# Residue replacements in a minibinder against a phosphotransferase IIB component

The target is a phosphotransferase system IIB component from Clostridium, or possibly one domain of it. The site spans several strands, with an adjoining helix and loops, and offers both nonpolar and charged side chains.

Target sequence: MNTELTKSAEDILGFIGYEDNIVSVGNCTTRLRLNLRDKRKVDVGQFKKVEGVLGIVETKEQLQIILEPKKAKILITEFKKVYEFKNRI

Starting minibinder, 80 residues: NEEEEGEASRDPIRLYFPKFEATLIRRGKVFRIPIRKASLSALPEAERNIAMVVRQDGFKVKSFEMSPKGNGYAAILRLQ

Computed backbone of the complex, before any changes:
């Protein structure tokens, strides 16, 4: 589906350092939960222009992208699609 | 029992709210949140979003206060 949330998903992937920087992708209802190889590649400032993103939680172990509740289901679906496509060789 | 003296006590959880250019670092039950870029009219939305995120992580909010500070705002979020 070609939506503005597809663009958001692509932007998120780029702003966290692309697929090569991702160890695993998970989610809850309103958050993407990402284990990354190098969190210093994350460009948190760029997320202000990403539709659907409310906030970012950074812990020692994980990066979580907090999504607008009304958009979260679609955005998580779109992100996983974009990630799986680009993670294919 | 020495684990509480290790680096774990210095691994704060960092929350970024890019729309408001607000960053909070959780240390204990009080978060001090400098808000550098928000209009006065955007502050209620910022409060709702920050409180929602904190509650999603299992905390109960005791109070949320904002006041002008310098060229922006300072928010203090207290947990129960």
């Amino acid at each position: 589906m070609n939506t503005e949330l597809t663009k958001s998903a692509e932007d998120i992937l780029g702003f966290i350092g692309y697929e090569d920087n991702i160890v695993s992708v998970g989610n809850c209802t309103t958050r993407l939960r990402l284990n990354l190889r190098d969190k210093r590649k994350v460009d948190v400032g760029q997320f202000k222009k990403v539709e659907g993103v409310l906030g970012i939680v950074e812990t020692k172990e994980q990066l979580q992208i907090i999504l607008e509740p009304k958009k979260a289901k679609i955005l998580i679906t779109e992100f996983k699609k974009v990630y799986e496509f680009k993670n294919r060789i | 029992n020495e684990e509480e003296e290790g680096e774990a006590s210095r691994d704060p959880i960092r929350l970024y709210f890019p729309k408001f250019e607000a960053t909070l670092i959780r240390r204990g039950k009080v978060f001090r949140i400098p808000i550098r870029k928000a209009s006065l009219s955007a502050l209620p939305e910022a409060e709702r979003n920050i409180a929602m995120v904190v509650r999603q992580d299992g905390f109960k909010v005791k109070s949320f206060e904002m006041s002008p500070k310098g060229n922006g705002y300072a928010a203090i979020l207290r947990l129960q």

All structures and binding effects described here are computed predictions, not laboratory measurements. Each variant is made from and compared with the baseline, the best design so far. The starting design cannot be placed on the target with confidence.

## The binder's first strand and the loop after it

Our model suggests that replacing binder leucine 15 with proline hinders recognition of the target. Proline generally suits strands poorly, but neither design docks reliably, so contacts cannot explain the decline.

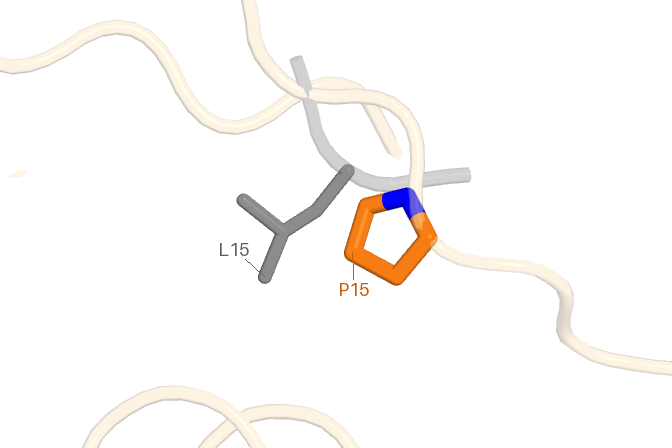
Leucine 15 to proline is shown with the old binder laid onto the new pose, the old side chain gray and the new one orange; target residues, blue in close-ups, are too distant to appear. Here and below, any dashes link polar atoms that lie close in one sampled model; the description keeps to bonds found in a majority of the models.

The predicted effect of proline 18 to tyrosine with isoleucine 25 to threonine is much stronger binding. A defined complex emerges, with loop residue Tyr18 against target Lys48, while Thr25 in the second strand has no lasting target contact. Neither replacement can be credited alone, and both enter the baseline.

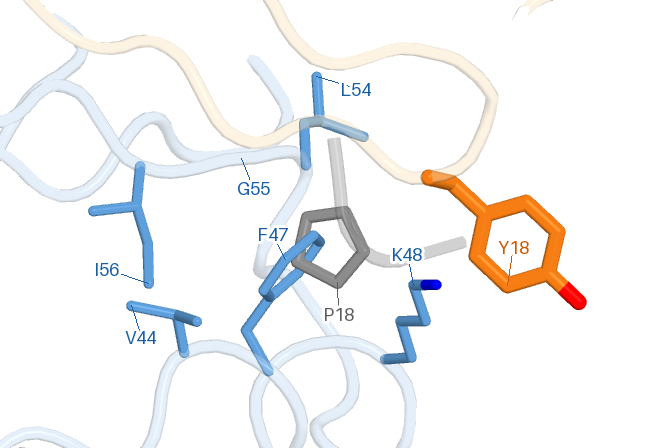
Proline 18 to tyrosine is shown near target Val44, Phe47 and Lys48.

The variant combining isoleucine 13 to threonine, tyrosine 18 to proline and glutamate 65 to aspartate is predicted to engage the target far less strongly than the baseline. Beforehand, binder Ile13 rests on target Thr59 and binder Tyr18 on target Lys48, while Glu65 has no steady partner. Afterward no reliable placement remains, and the cause is not isolated.

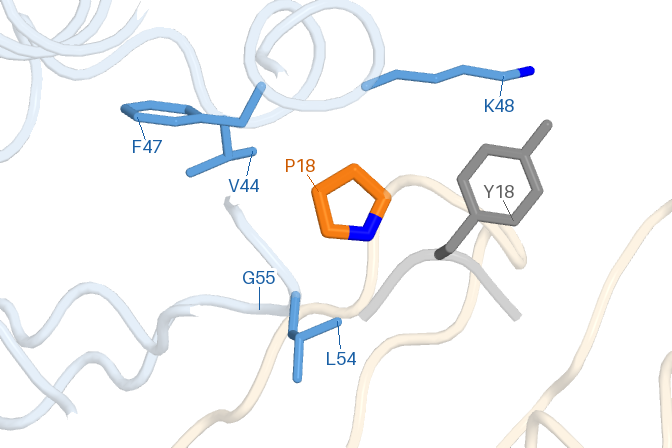
Tyrosine 18 to proline is shown near target Phe47, Lys48 and Leu54.

## The strand pairing and the binder's fourth strand

Our model suggests that serine 67 to glutamate enhances recognition. Neither residue at this fourth-strand position keeps contact with the target, but binder Tyr16 gains a hydrogen bond to target Glu58, so the benefit may be indirect. Glu67 is carried forward.

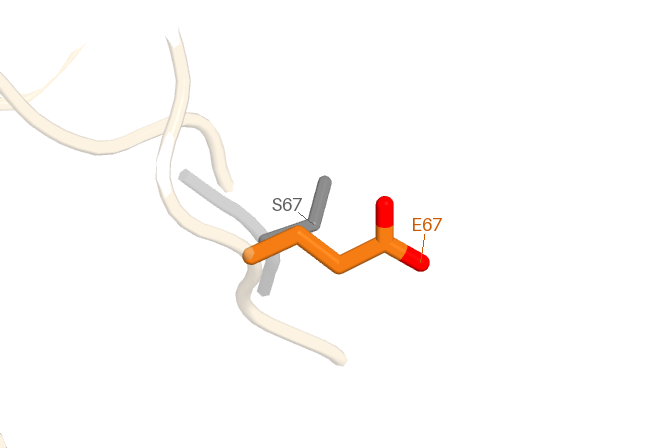
Serine 67 to glutamate is shown with no target residue in range.

The expected effect of tyrosine 16 to lysine is weaker binding. Binder Tyr16 lies against target Val44 and Ile56 and hydrogen bonds to Glu58. Lysine preserves the backbone hydrogen bond with target Ile56 and forms a salt bridge with Glu58, but that charge pair apparently cannot make up for the ring's lost packing.

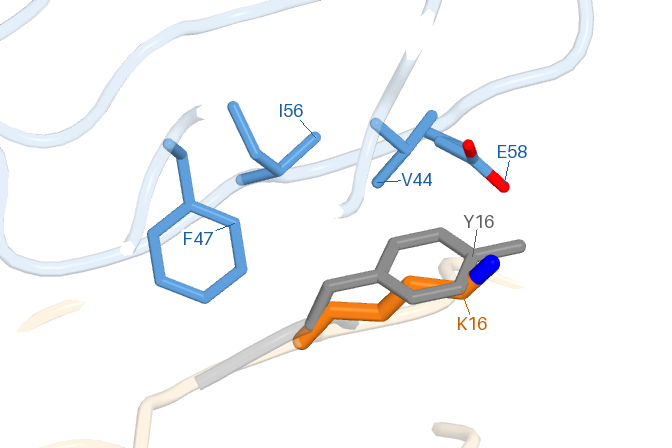
Tyrosine 16 to lysine is shown with target Val44, Phe47, Ile56 and Glu58.

The glutamate 65 to aspartate variant is predicted to engage the target about as strongly as the baseline. The side chain shortens but keeps its charge, and neither form contacts the target consistently. The baseline is unchanged.

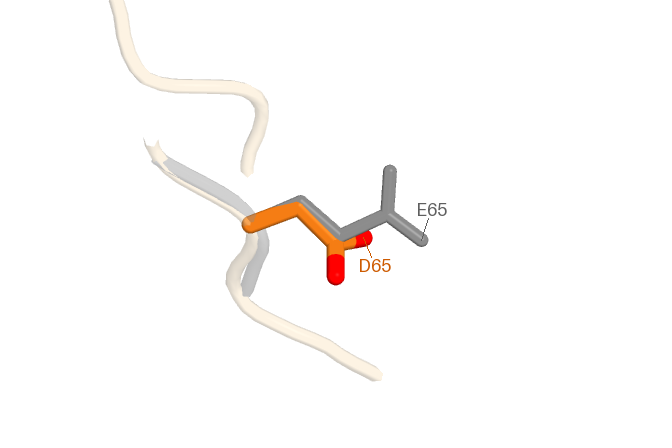
Glutamate 65 to aspartate is shown with no target residue nearby.

## The first strand and its neighbors

Our model suggests that leucine 15 to methionine greatly hinders recognition. Binder Leu15 sits against target Val57, whereas the variant has no dependable pose. The more flexible methionine may fit less snugly in this setting.

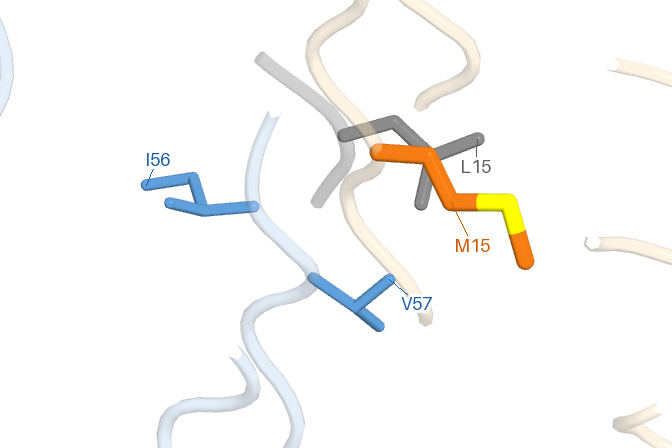
Leucine 15 to methionine is shown beside target Ile56 and Val57.

The computed effect of aspartate 11 to proline with tyrosine 18 to proline is much weaker binding. Position 11 loses its packing and salt bridge with target Lys60, while Pro18 meets target Phe47 as well as Lys48. The binder shifts, separating its Phe17 from target Gly55 and Ile66, and its Val53 from target Val57. New contacts, from binder Glu21 to target Lys48 and binder Met52 to target Leu54 and Pro69, apparently do not compensate.

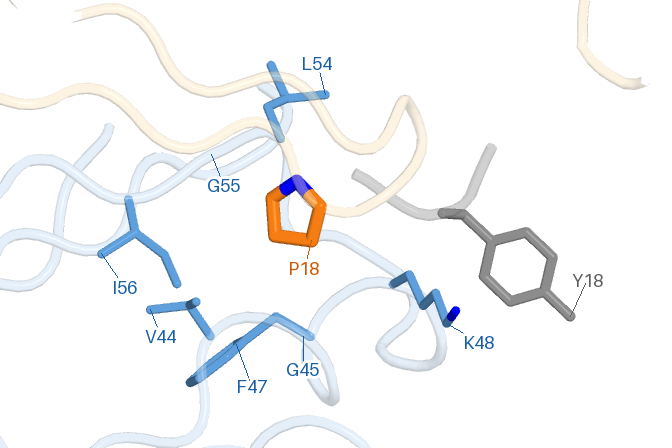
Tyrosine 18 to proline is shown near target Phe47 and Lys48, with the old binder laid onto the new pose.

The variant pairing isoleucine 13 to leucine with leucine 15 to valine is expected to engage the target far less strongly than the baseline. Val15 still reaches target Val57, but Leu13 only grazes target Val57, Glu58 and Thr59. Binder Asp11 loses its salt bridge and Tyr16 its packing, although binder Tyr18 gains contacts with target Val53 and Leu54, and the binder's own Val53 with target Ile66. Both replacements remain hydrophobic, which suggests that shape matters along this strand.

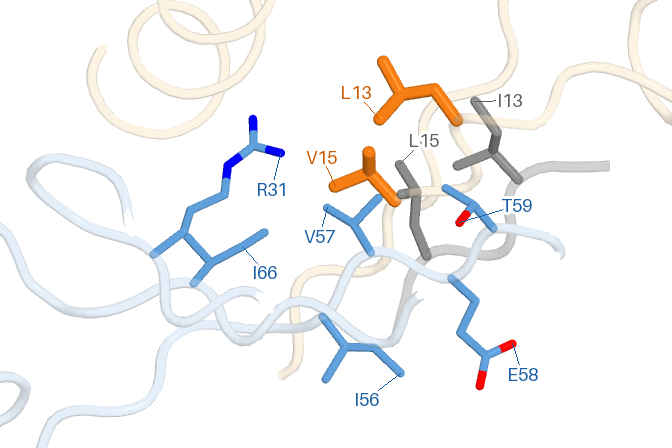
Isoleucine 13 to leucine and leucine 15 to valine are shown with target Val57, Glu58 and Thr59.

Our model suggests that leucine 15 to serine severely hinders recognition. The binder no longer docks reliably, plausibly because small, polar serine cannot cover target Val57 as leucine does.

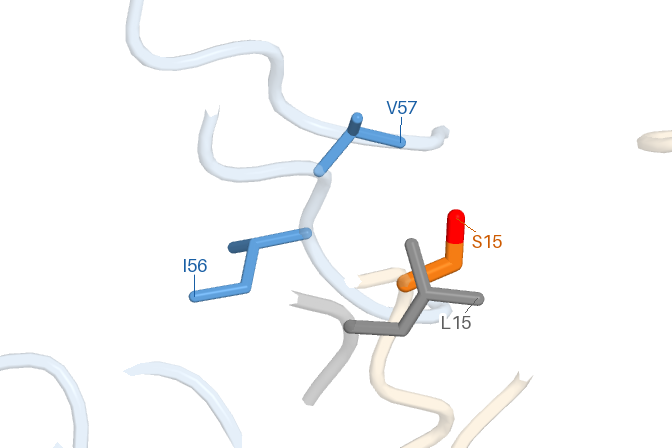
Leucine 15 to serine is shown beside target Ile56 and Val57.

The predicted effect of leucine 15 to valine with phenylalanine 17 to glutamate is much weaker binding. In the baseline, Leu15 meets target Val57 and Phe17 covers target Leu54, Gly55 and Ile66; the variant's placement is uncertain. A charge on that nonpolar patch is probably costly, though valine may also contribute.

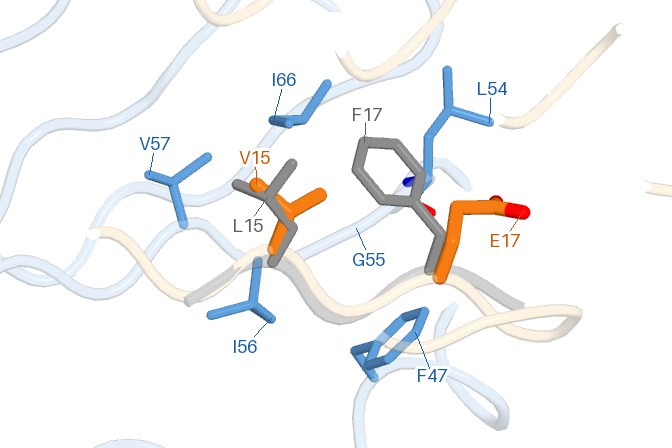
Phenylalanine 17 to glutamate and leucine 15 to valine are laid onto the earlier pose near target Leu54, Gly55, Val57 and Ile66.

The variant with arginine 14 to glycine and glutamine 56 to tyrosine is predicted to engage the target far less strongly than the baseline. Binder Arg14 originally pairs its backbone with target Glu58, and Gln56 on the binder's helix hydrogen bonds to target Thr30 and Arg31. No convincing pose survives. Glycine may loosen the strand, tyrosine may crowd the polar site, or both.

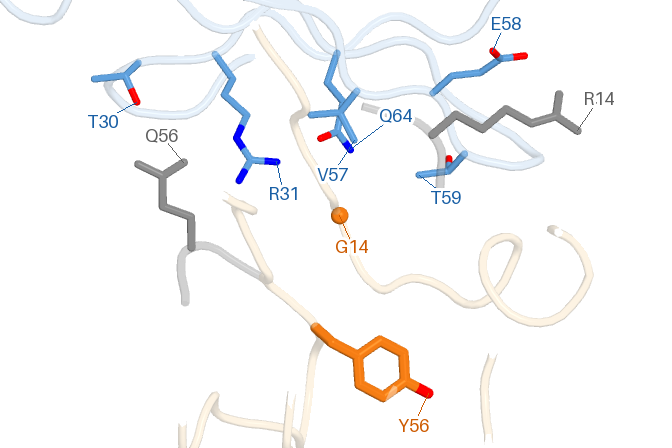
Arginine 14 to glycine and glutamine 56 to tyrosine are laid onto the earlier pose near target Thr30, Arg31 and Glu58.

Our model suggests that leucine 15 to phenylalanine greatly hinders recognition. The complex becomes poorly defined, perhaps because the ring is too bulky for leucine's place against target Val57.

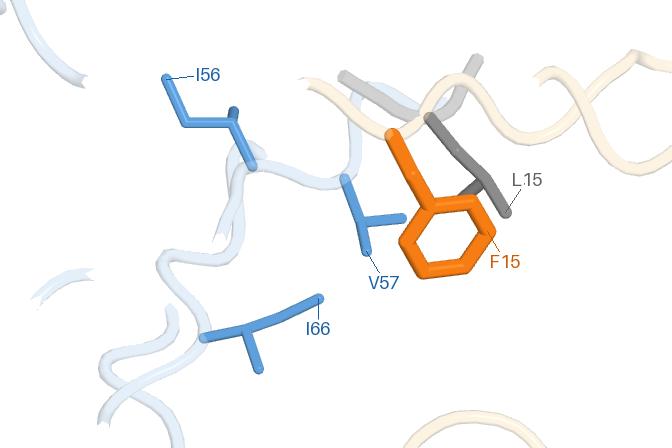
Leucine 15 to phenylalanine is shown with target Ile56, Val57 and Ile66.

The expected effect of combining tyrosine 18 to proline, proline 34 to alanine and glutamate 65 to aspartate is stronger binding. Position 18 trades target Lys48 for Phe47, a nonpolar partner suited to proline's ring. Positions 34 and 65 have no lasting target contact before or after, though alanine may favor the binder's third strand. All three replacements join the baseline, without individual credit. The earlier losses involving Pro18 therefore seem to depend on the accompanying sequence.

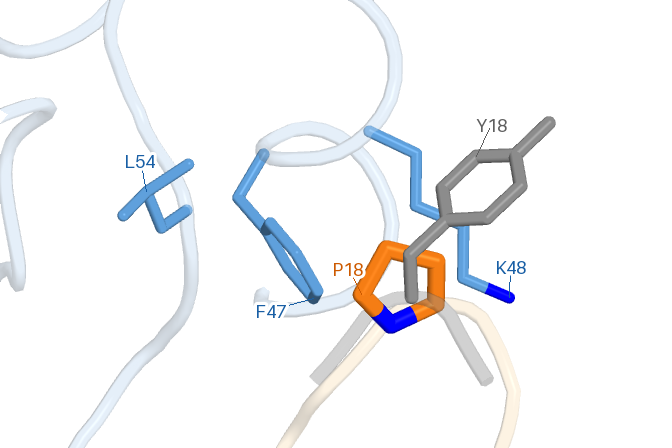
Tyrosine 18 to proline is shown with target Phe47, Lys48 and Leu54.

## The binder's helix, first strand and preceding loop

The variant with leucine 15 to methionine and glutamine 56 to glutamate is predicted to engage the target about as strongly as the baseline. Met15 only brushes target Ile56 and Val57, and binder Tyr16 loses its hydrogen bond to target Glu58. Meanwhile, position 56 exchanges hydrogen bonds to target Thr30 and Arg31 for a salt bridge with Arg31, and binder Asp57 gains one with target Arg33. These charge pairs may offset the looser packing. Neither replacement is kept.

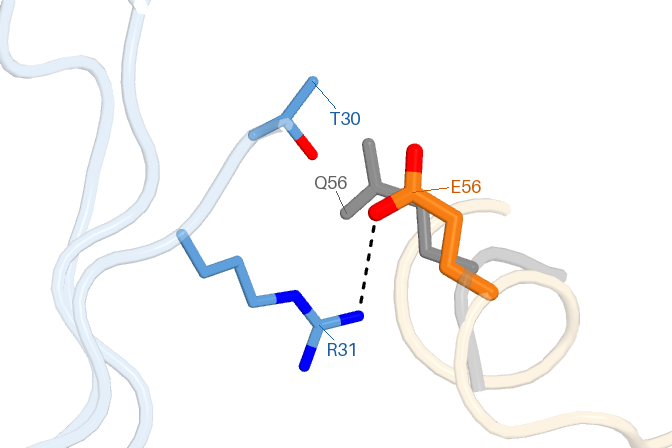
Glutamine 56 to glutamate is shown with target Thr30 and Arg31.

Our model suggests that tyrosine 16 to glutamate with aspartate 57 to glutamate sharply hinders recognition. The baseline has Tyr16 on target Val44 and Ile56 and binder Asp57 paired with target Arg31, but the variant cannot be placed reliably. Glu16 may repel target Glu58 while giving up the ring's packing, and the longer acid at 57 may fit poorly.

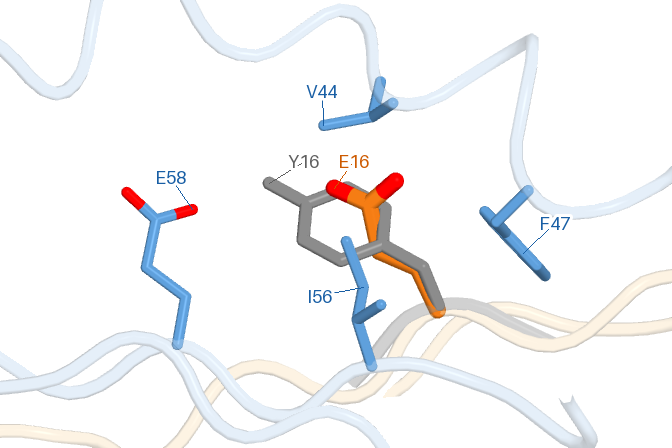
Tyrosine 16 to glutamate is shown with target Val44, Phe47, Ile56 and Glu58.

The computed effect of aspartate 57 to glutamine is much weaker binding. The salt bridge with target Arg31 gives way to a glancing contact with target Thr59. Hydrogen bonds from binder Tyr16 to target Glu58 and from the binder's Val53 backbone to target Arg31 also disappear, suggesting that the charge helps position the wider interface.

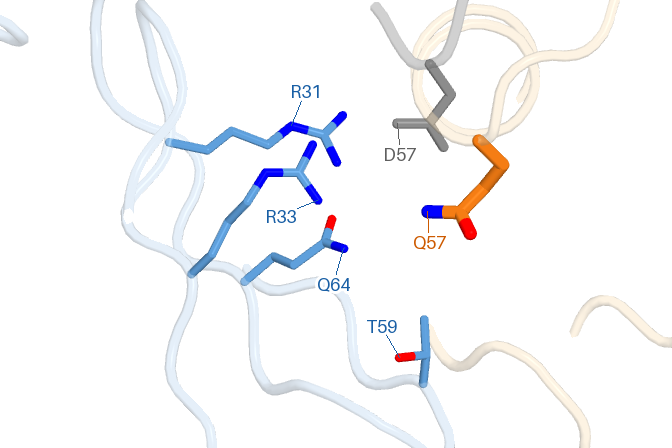
Aspartate 57 to glutamine is shown with target Arg31, Arg33, Thr59 and Gln64.

The aspartate 57 to serine variant is expected to engage the target far less strongly than the baseline. With the salt bridge gone, serine lies against target Val57 in a shifted pose. Binder Pro18, Asn49 and Val53 take up contacts with target Gly55, Leu54 and Ile66, respectively, while binder Phe17 leaves that patch. This again suggests an anchoring role for aspartate.

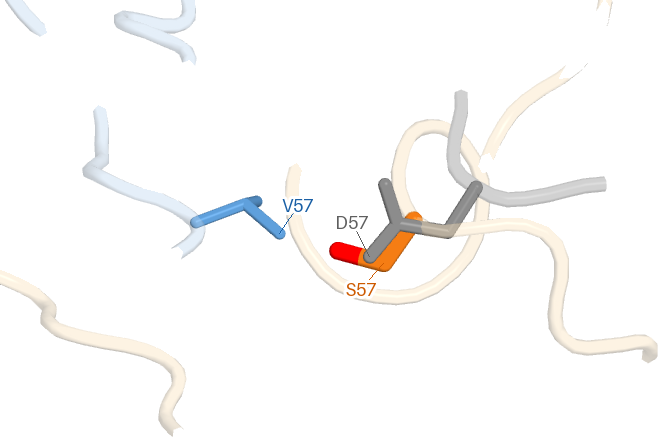
Aspartate 57 to serine is shown near target Val57, with the old binder laid onto the new pose.

Our model suggests that proline 12 to lysine hinders recognition. Both loop residues only skim target Glu58 and Thr59, with lysine also brushing Lys60, so contacts explain little. Lost loop rigidity or repulsion from target Lys60 could contribute.

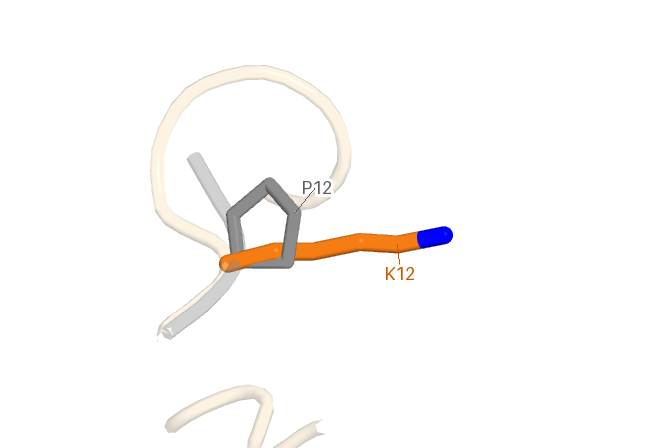
Proline 12 to lysine is shown with no target residue close enough to draw.

## The whole interface

The best design is the variant that introduces Pro18, Ala34 and Asp65 together. It docks with confidence and is predicted to bind far more strongly than the start. Because position 18 reverts to proline, its net replacements are isoleucine 25 to threonine, proline 34 to alanine, glutamate 65 to aspartate and serine 67 to glutamate. None touches the target steadily, so the gain may come from better support for contact residues already present.

Final sequence: NEEEEGEASRDPIRLYFPKFEATLTRRGKVFRIAIRKASLSALPEAERNIAMVVRQDGFKVKSFDMEPKGNGYAAILRLQ

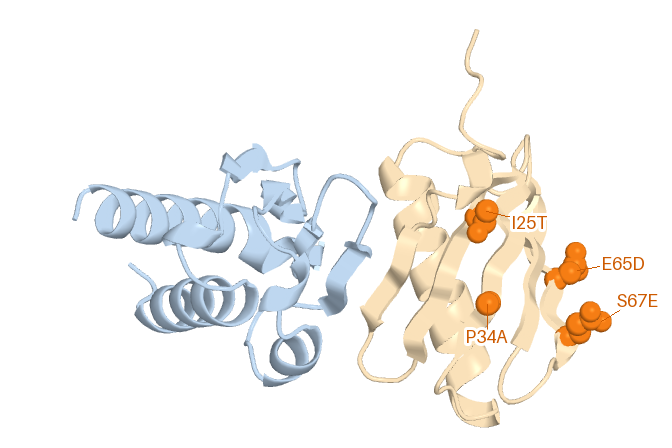
The final complex is shown with the target pale blue, the binder pale orange and side chains that differ from the start as orange spheres.

The predictions favor a binder strand whose backbone, at positions 14 and 16, pairs with target Glu58 and Ile56. Along it, they favor branched nonpolar side chains, with Ile13 on target Thr59 and Leu15 on target Val57. Aromatic rings follow, with Tyr16 on target Val44 and Ile56 and hydrogen bonded to Glu58, and Phe17 over target Leu54, Gly55 and Ile66. Binder position 18 can accommodate proline or tyrosine, depending on the surrounding sequence.

Around this core, the favored contacts are polar: binder Asp11 with target Lys60, binder Gln56 with target Thr30 and Arg31, and binder Asp57 with target Arg31. Binder Val53 links the two regions, resting on target Val57 while its backbone hydrogen bonds to Arg31.

The single replacements argue most directly against neutralizing binder Asp57, trading the Tyr16 ring for a charge, putting lysine at position 12, or changing the size or polarity of Leu15, where methionine is tolerated only in a later baseline and alongside Glu56. Glycine at binder position 14 and an acid at 17 also appear unfavorable, though that evidence comes only from combined replacements.